Target, the prolyl isomerase FKBP1A: MGVQVETISSGDGRTFPKRGQTCVVHYTGMLEDGKKFDSSRDRNKPFKFTLGKQEVIRGWEEGVAQMSVGQRAKLIISPDYAYGATGHPGIIPPHATLVFDVELLKLE

Starting antibody Fv: VH: EVQLQQSGPELVKPGASVKISCKTSGYLSRSAGFYWVKQSLGKSLEWIGGNLLMFDIATYKQFFKGKATLTVDKSSSTAYMELRSLTSEDSAVYYCARTNSGDEPGKEFWGQGTSVTVSS VL: DIVMTQSQKFMSTSVGDRVSVTCKSSQNIKNAVAWYQQKPGQSPKALIYSASTRASGVPDHFTGSGSGTDFTLTISNVQSADLAEYFCQQRSSSGLTFGGGTKLEIK

Predicted complex (target, then binder):
């Protein structure tokens, strides 16, 4: 399925990211078993990326695009929309499904 | 073909720091990352840590937290490892490696290695 | 940490032979094993990932097998260019660890 978006808290329901806009988010990235591998909240610094510029994995491109400003959601991302068969040695295992808790704070 | 060029050998005194560079050719995709490996004389390879390029942050093996700092400068396509508070046990060859999880699964690109010698 | 053990430190063989390098993990890691070749004076080169899949560009006389805790790299029809040290590596979510290496000498 690529990416599933499960709402945790609703956003405004009308302001969605467009290609070329900078998304400002907080996230926590986990393996399927719940093991955290990264979090912007631990750094107390929002993460920024520009939609449509291939700065993030495909699951984020398609998943965050479905979120409205203020929404917090769980993104469940299949391996082919993440790091695939290779993963990244020492951090992401091969064939890993990833779970992200993402909050879309604002667009710039 | 992708190539990784590491900075040259380092001879340093105990207590000093060293910063090793690793410049990659080719495009860095959103699923790219770097990782670093230590190889001491007569010993196996040790993973130090790595970066997921997307998030611009490093993950470390516990032993190397506080010893190593891993960064990436995307504009110059260069990964860096700084080793601090050097002791003779840090003398080794250090390799950077880059994964390519896109079109060529399982293929990795490795730098030529950087020899670090810590002596009084 | 998951310990990877290569019980044979050295192996000697002849061109044309078949040789098997073994590796045992301290716990079940399914197929999360890679094999590396390091020729004298060179950096490591990835040969096998996911226990049995050859990395792009790797000759087919290298084959990987095994699952769970017992893994084997088989080199059939050994060539003089196969003079190298061979390392197994686990790639599970517990971080990376390498075996101690097996040096292959060609007579």
């Amino acid at each position: 399925m690529g990416v599933q978006v499960e709402t945790i808290s609703s956003g405004d329901g009308r302001t969605f990211p467009k290609r070329g806009q900078t998304c400002v988010v907080h996230y926590t990235g986990m393996l399927e078993d719940g093991k955290k591998f990264d979090s912007s909240r631990d750094r107390n610094k929002p993460f920024k990326f520009t939609l449509g510029k291939q700065e993030v994995i495909r699951g984020w491109e398609e998943g965050v695009a479905q979120m409205s400003v203020g929404q917090r959601a769980k993104l469940i991302i299949s391996p082919d929309y993440a790091y695939g068969a290779t993963g990244h040695p020492g951090i992401i295992p091969p064939h890993a499904t990833l779970v992200f808790d993402v909050e879309l704070l604002k667009l710039e | 073909e992708v190539q990784l060029q590491q900075s040259g050998p380092e001879l340093v005194k105990p207590g000093a720091s060293v910063k090793i560079s690793c410049k990659t050719s080719g495009y860095l995709s959103r699923s790219a990352g770097f990782y670093w490996v230590k190889q001491s004389l007569g010993k196996s390879l040790e993973w130090i840590g790595g970066n997921l390029l997307m998030f611009d942050i490093a993950t470390y093996k516990q032993f190397f937290k506080g010893k190593a700092t891993l960064t990436v400068d995307k504009s110059s396509s260069t990964a860096y490892m700084e080793l601090r508070s050097l002791t003779s046990e840090d003398s080794a060859v250090y390799y950077c490696a880059r994964t390519n999880s896109g079109d060529e699964p399982g293929k990795e690109f490795w730098g030529q290695g950087t020899s670090v010698t810590v002596s009084s | 940490d998951i310990v990877m053990t290569q019980s044979q430190k050295f192996m000697s063989t002849s061109v044309g032979d078949r040789v098997s390098v073994t590796c045992k993990s301290s716990q079940n890691i399914k197929n999360a094993v890679a094999w590396y070749q390091q020729k004298p004076g060179q950096s490591p080169k990835a040969l096998i990932y996911s226990a049995s899949t050859r990395a792009s560009g790797v000759p087919d006389h290298f084959t990987g097998s095994g699952s769970g805790t017992d893994f084997t790299l088989t080199i059939s029809n050994v060539q003089s260019a196969d003079l190298a040290e061979y390392f197994c590596q686990q790639r599970s979510s517990s971080g990376l660890t390498f075996g101690g290496g097996t040096k292959l000498e060609i007579k």

The site is a pocket lined by Y27, V56, I57, W60 and F100, bordered by the loop running from Y83 to P94. The antibody's CDR-H2 reaches into the pocket, while neighboring loops meet the rim. Antibody residues are marked HC (heavy chain) or LC (light chain) and numbered sequentially along each chain; unmarked residues are the target's.

All structures and binding changes here are computed, not measured. Each trial makes one mutation in the incumbent, the best design so far.

Problem: What happens with S to L at LC position 93, in CDR-L3?

Solution: Binding is predicted to stay about the same. The serine's backbone hydrogen bond to K35 gives way to leucine packing on I91, and HC G106 loses its bond to T86. The gains and losses may cancel.

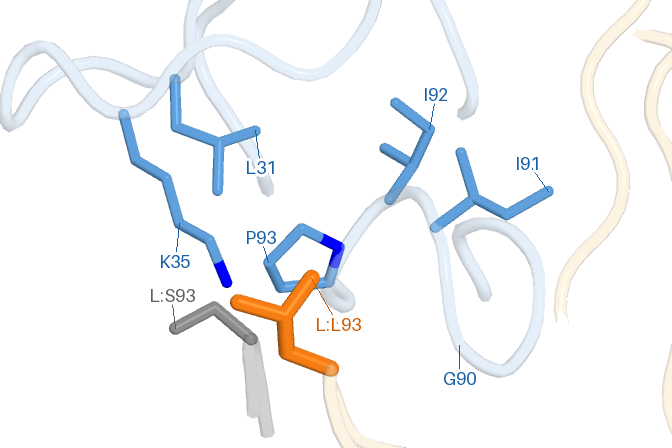
S to L at LC position 93 near K35 and I91, with the old side chain gray, the new one orange and target residues blue. These views use one predicted model apiece and draw its polar contacts as dashes; the text goes by what most predictions agree on, which may be fewer bonds.

Problem: How does L to F at HC position 52, in CDR-H2, fare?

Solution: Affinity is expected to change little. The ring keeps leucine's contacts with Y83, H88, I91 and I92 and adds F37, but HC F34 and HC T99 lose hydrogen bonds to H88. Either hydrophobic side chain seems to suit this patch.

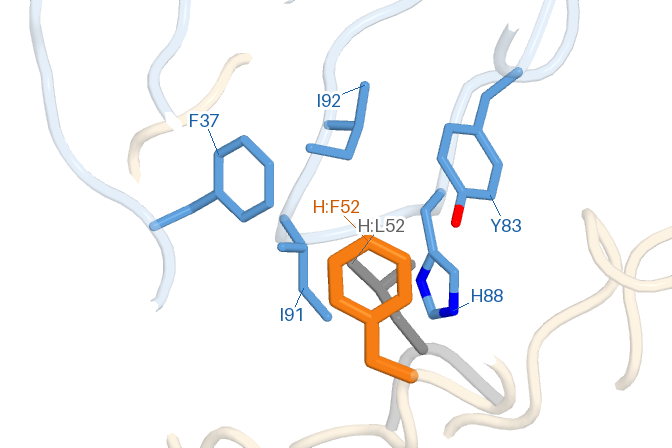
L to F at HC position 52, among F37, Y83, H88 and I91.

Problem: What follows from Y to F at HC position 35, in CDR-H1?

Solution: The complex is predicted to be about as stable. Both rings rest against P89, suggesting that the hydroxyl contributes little.

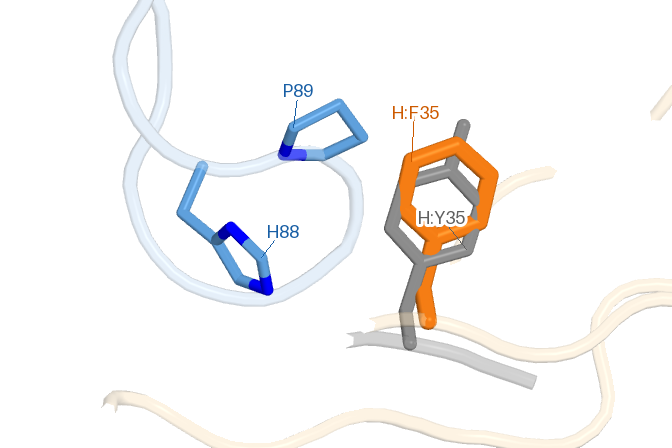
Y to F at HC position 35, beside H88 and P89.

Problem: Does N to H at HC position 100, in CDR-H3, alter binding?

Solution: No appreciable change is predicted. Asparagine only grazes T86, and histidine makes no lasting contact. Elsewhere, HC R30 gains a salt bridge to E55 but leaves V56, part of a reshuffle with no apparent net benefit.

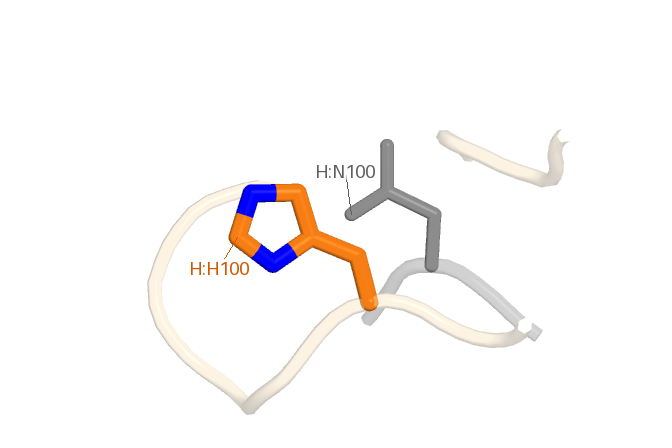
N to H at HC position 100, with no target residue close enough to draw.

Problem: What does G to H at HC position 106, in CDR-H3, do?

Solution: The variant is expected to be a comparable binder. Glycine's backbone hydrogen bond to T86 is replaced by histidine packing on the same residue, apparently an even exchange.

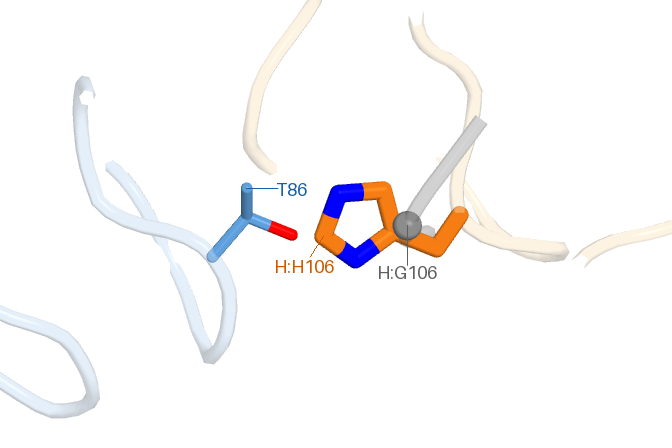
G to H at HC position 106 beside T86, with the old binder laid onto the new pose.

Problem: What comes of S to D at HC position 101, in CDR-H3?

Solution: Predicted affinity holds roughly level. Serine brushes Y83, T86 and G87, and aspartate sits just as loosely by Y83 and G84. The new charge finds no evident partner.

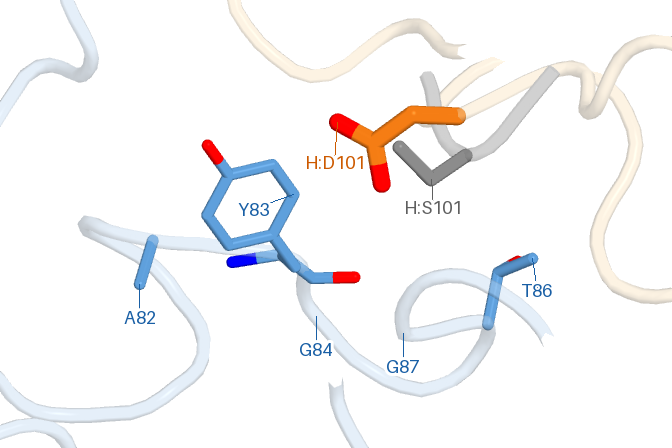
S to D at HC position 101, near Y83, G84, T86 and G87.

Problem: How does the complex respond to G to L at HC position 33, in CDR-H1?

Solution: Its predicted stability hardly moves. Glycine scarcely reaches H88, whereas leucine packs against both H88 and Y83. However, HC F34 loses its backbone bond to H88 and HC Y35 leaves P89, so the added bulk may displace as much as it supplies.

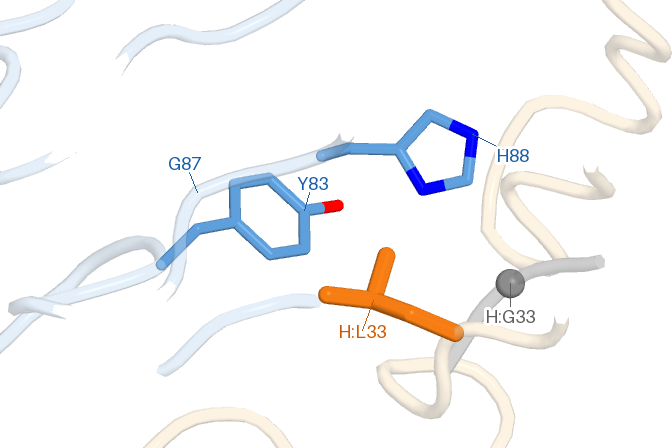
G to L at HC position 33, beside Y83 and H88.

Problem: And A to Y at HC position 32, in the same loop?

Solution: Similar affinity is expected. Neither residue holds a contact with the target, and packing gained elsewhere comes with lost backbone bonds to H88 and T86. A large ring probably offers little where it has no partner.

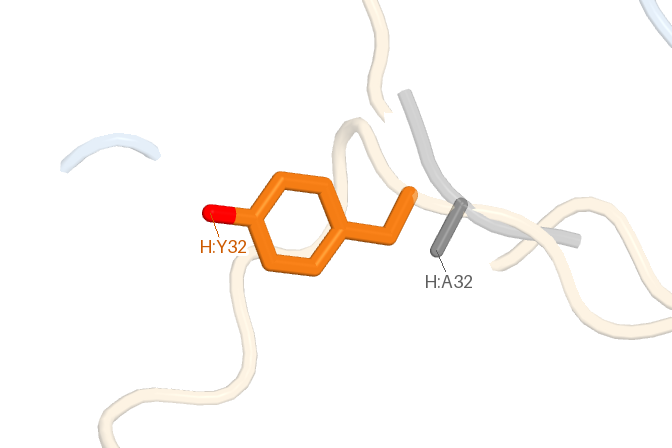
A to Y at HC position 32, with no target residue within drawing range.

Problem: What is the effect of S to E at HC position 101?

Solution: Binding is predicted to remain much as it was. Glutamate packs on G84, going beyond serine's glancing contacts, while HC T99 and HC G106 lose hydrogen bonds to H88 and T86. Neither acidic replacement suggests that this spot rewards negative charge.

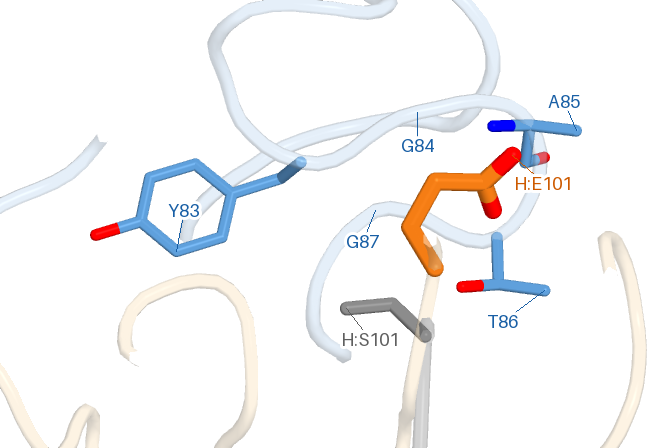
S to E at HC position 101, near Y83, G84 and T86.

Problem: Where does G to Q at HC position 50, in CDR-H2, lead?

Solution: The mutation is expected to leave affinity essentially unchanged. Where glycine only skims I91, glutamine packs on it and hydrogen-bonds to the P89 backbone. Meanwhile, H88 swaps its bonds with HC F34 and HC N51 for bonds with HC S31 and HC S101. The network seems rearranged without overall gain.

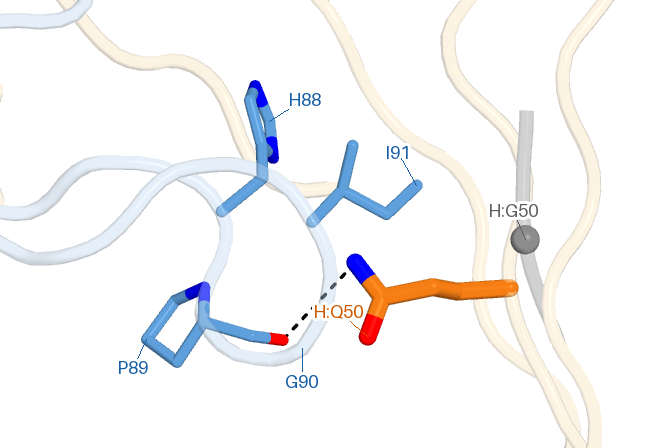
G to Q at HC position 50, beside P89 and I91.

Problem: What results from S to L at LC position 50, in CDR-L2?

Solution: The prediction is for much the same binding. Leucine lies against P94 and H95, where serine hardly reaches H95, and LC S94 gains a hydrogen bond to K35. These contacts may be too peripheral to matter.

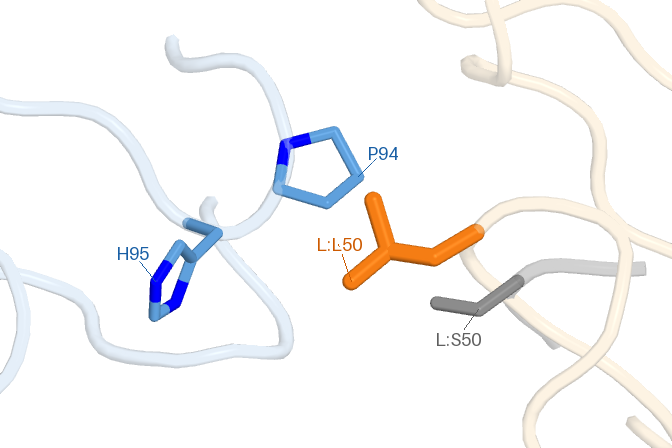
S to L at LC position 50, beside P94 and H95.

Problem: How does R to P at HC position 30, in CDR-H1, compare?

Solution: It is predicted to strengthen binding, and the variant becomes the incumbent. Proline retains arginine's packing on Q54, V56 and I57 and adds E55, although HC T99 loses its hydrogen bond to H88. A compact, nonpolar ring plausibly suits this partly hydrophobic edge. Proline also restricts the backbone, which could reduce the cost of ordering the loop.

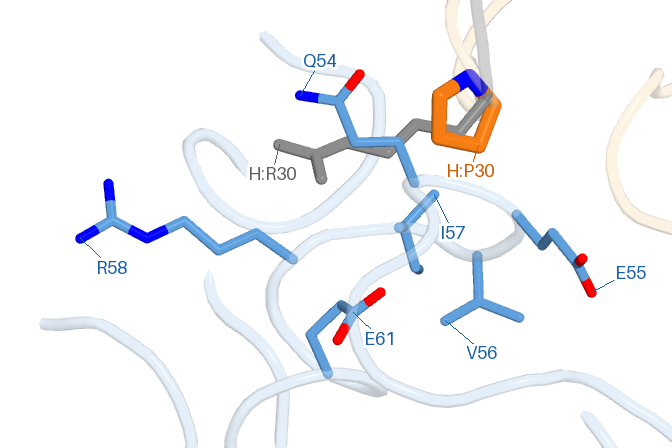
R to P at HC position 30, alongside Q54, E55, V56 and I57.

Problem: What does S to A at HC position 31, in CDR-H1, bring?

Solution: Expected affinity stays near that of the new incumbent. Alanine sits against Y83 just as serine does, so the hydroxyl appears dispensable.

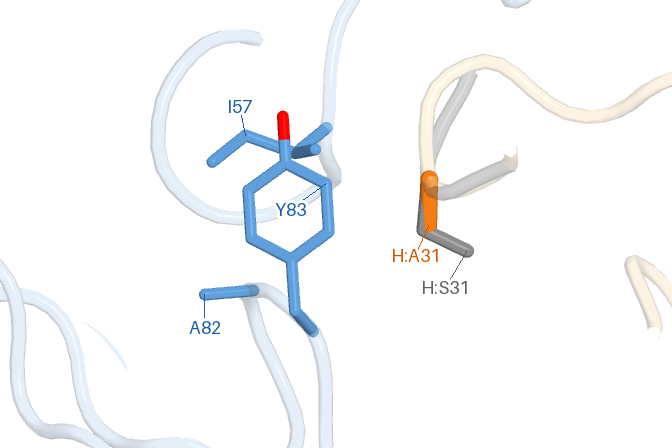
S to A at HC position 31, near I57, A82 and Y83.

Problem: What happens with A to Y at LC position 32, in CDR-L1?

Solution: Little difference in stability is predicted. Alanine has no persistent contact, while tyrosine reaches P94. Aromatic rings often pair well with proline, but this outer end of the target loop again seems to offer little.

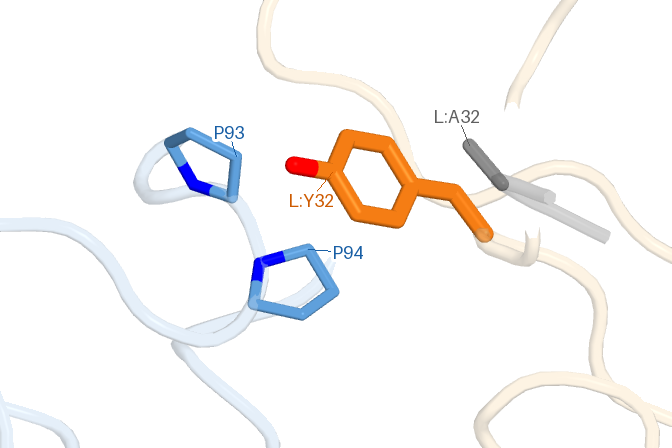
A to Y at LC position 32, near P93 and P94.

Problem: How does R to A at LC position 91, in CDR-L3, turn out?

Solution: The variant is expected to bind about as well. Arginine only grazes P89 and P94 in this incumbent, so little seems lost when alanine falls out of contact. HC T99 also regains its bond to H88. The arginine stays.

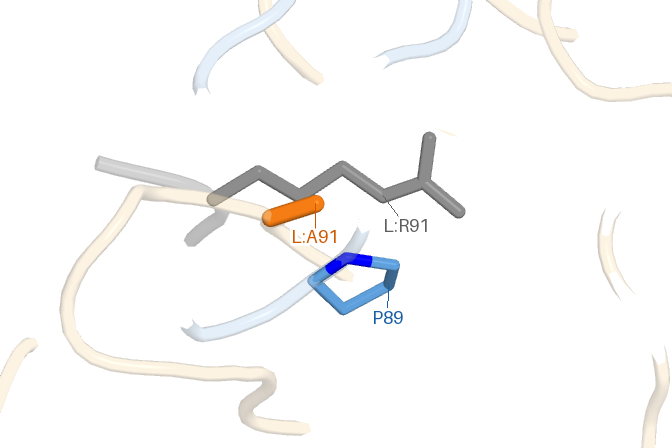
R to A at LC position 91, near P89.

Problem: What follows from T to E at HC position 99, in CDR-H3?

Solution: This mutation is expected to enhance affinity and joins HC P30 in the incumbent. Threonine packs on T86 and P89, whereas glutamate only skirts the stretch from T86 to P89, so its own contacts do not explain the result.

The benefit may be indirect. HC F55 gains packing on F37 and Y83, and HC I57 on I91. Against that, HC L52 leaves F37, HC I57 leaves R43, and HC Y27 loses a hydrogen bond to Q54.

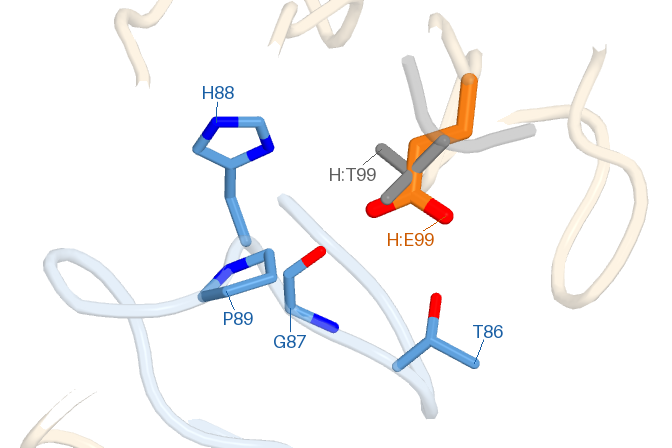
T to E at HC position 99, beside T86, G87, H88 and P89.

Problem: What does R to N at LC position 91 do?

Solution: It is predicted to destabilize the complex, so the incumbent stands. Arginine now hydrogen-bonds to the T86 backbone and packs on P89, while the shorter asparagine contacts P94 instead. HC S101 also loses its bond to G87, and HC I57 and HC T59 leave I91 and G90.

Why would alanine be tolerated earlier? Arginine was scarcely engaged then, so its value probably depends on its surroundings, although the two replacements were never compared in the same background.

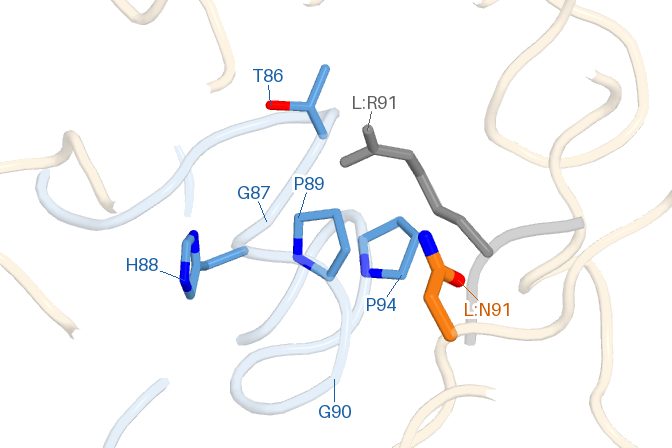
R to N at LC position 91, near T86, P89 and P94.

The best design overall combines R to P at HC position 30 with T to E at HC position 99. It is expected to be a much stronger binder than the starting antibody, and its interface is modelled with confidence.

Final sequence: VH: EVQLQQSGPELVKPGASVKISCKTSGYLSPSAGFYWVKQSLGKSLEWIGGNLLMFDIATYKQFFKGKATLTVDKSSSTAYMELRSLTSEDSAVYYCARENSGDEPGKEFWGQGTSVTVSS VL: DIVMTQSQKFMSTSVGDRVSVTCKSSQNIKNAVAWYQQKPGQSPKALIYSASTRASGVPDHFTGSGSGTDFTLTISNVQSADLAEYFCQQRSSSGLTFGGGTKLEIK

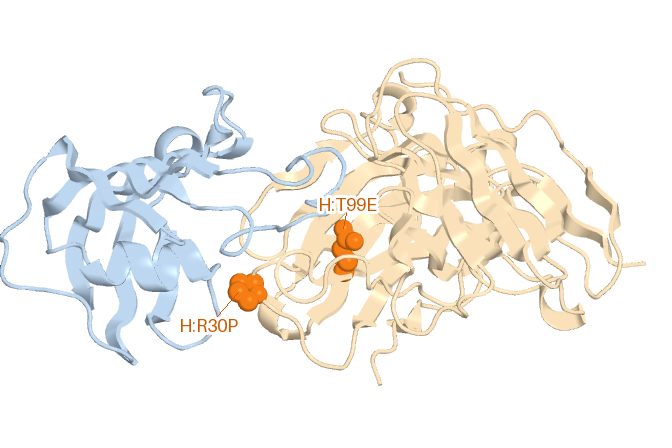
The final complex, with the target pale blue, the antibody pale orange and the mutated side chains as orange spheres.

For this target, the predictions favor a hydrophobic CDR-H2 in the pocket. HC M54 meets V56, I57 and W60, the aromatic HC F55 meets Y27, F37, Y83 and F100, and HC I57 covers F37 and I91. These positions were never varied, so their importance is inferred from contacts. HC position 52 accepts leucine or phenylalanine against Y83, H88, I91 and I92.

Around the rim, the predictions favor proline at HC position 30 and glutamate at HC position 99. Alongside that glutamate, they favor the long arginine at LC position 91, which reaches T86 and P89. The target loop is also held by hydrogen bonds, from the backbones of HC F34 and HC N51 to H88, from HC S101 to G87 and from LC S92 to G90.

The change to avoid in this setting is asparagine at LC position 91. Extra bulk near P94, acidic residues at HC position 101 and new contacts that displace existing ones bring no predicted gain.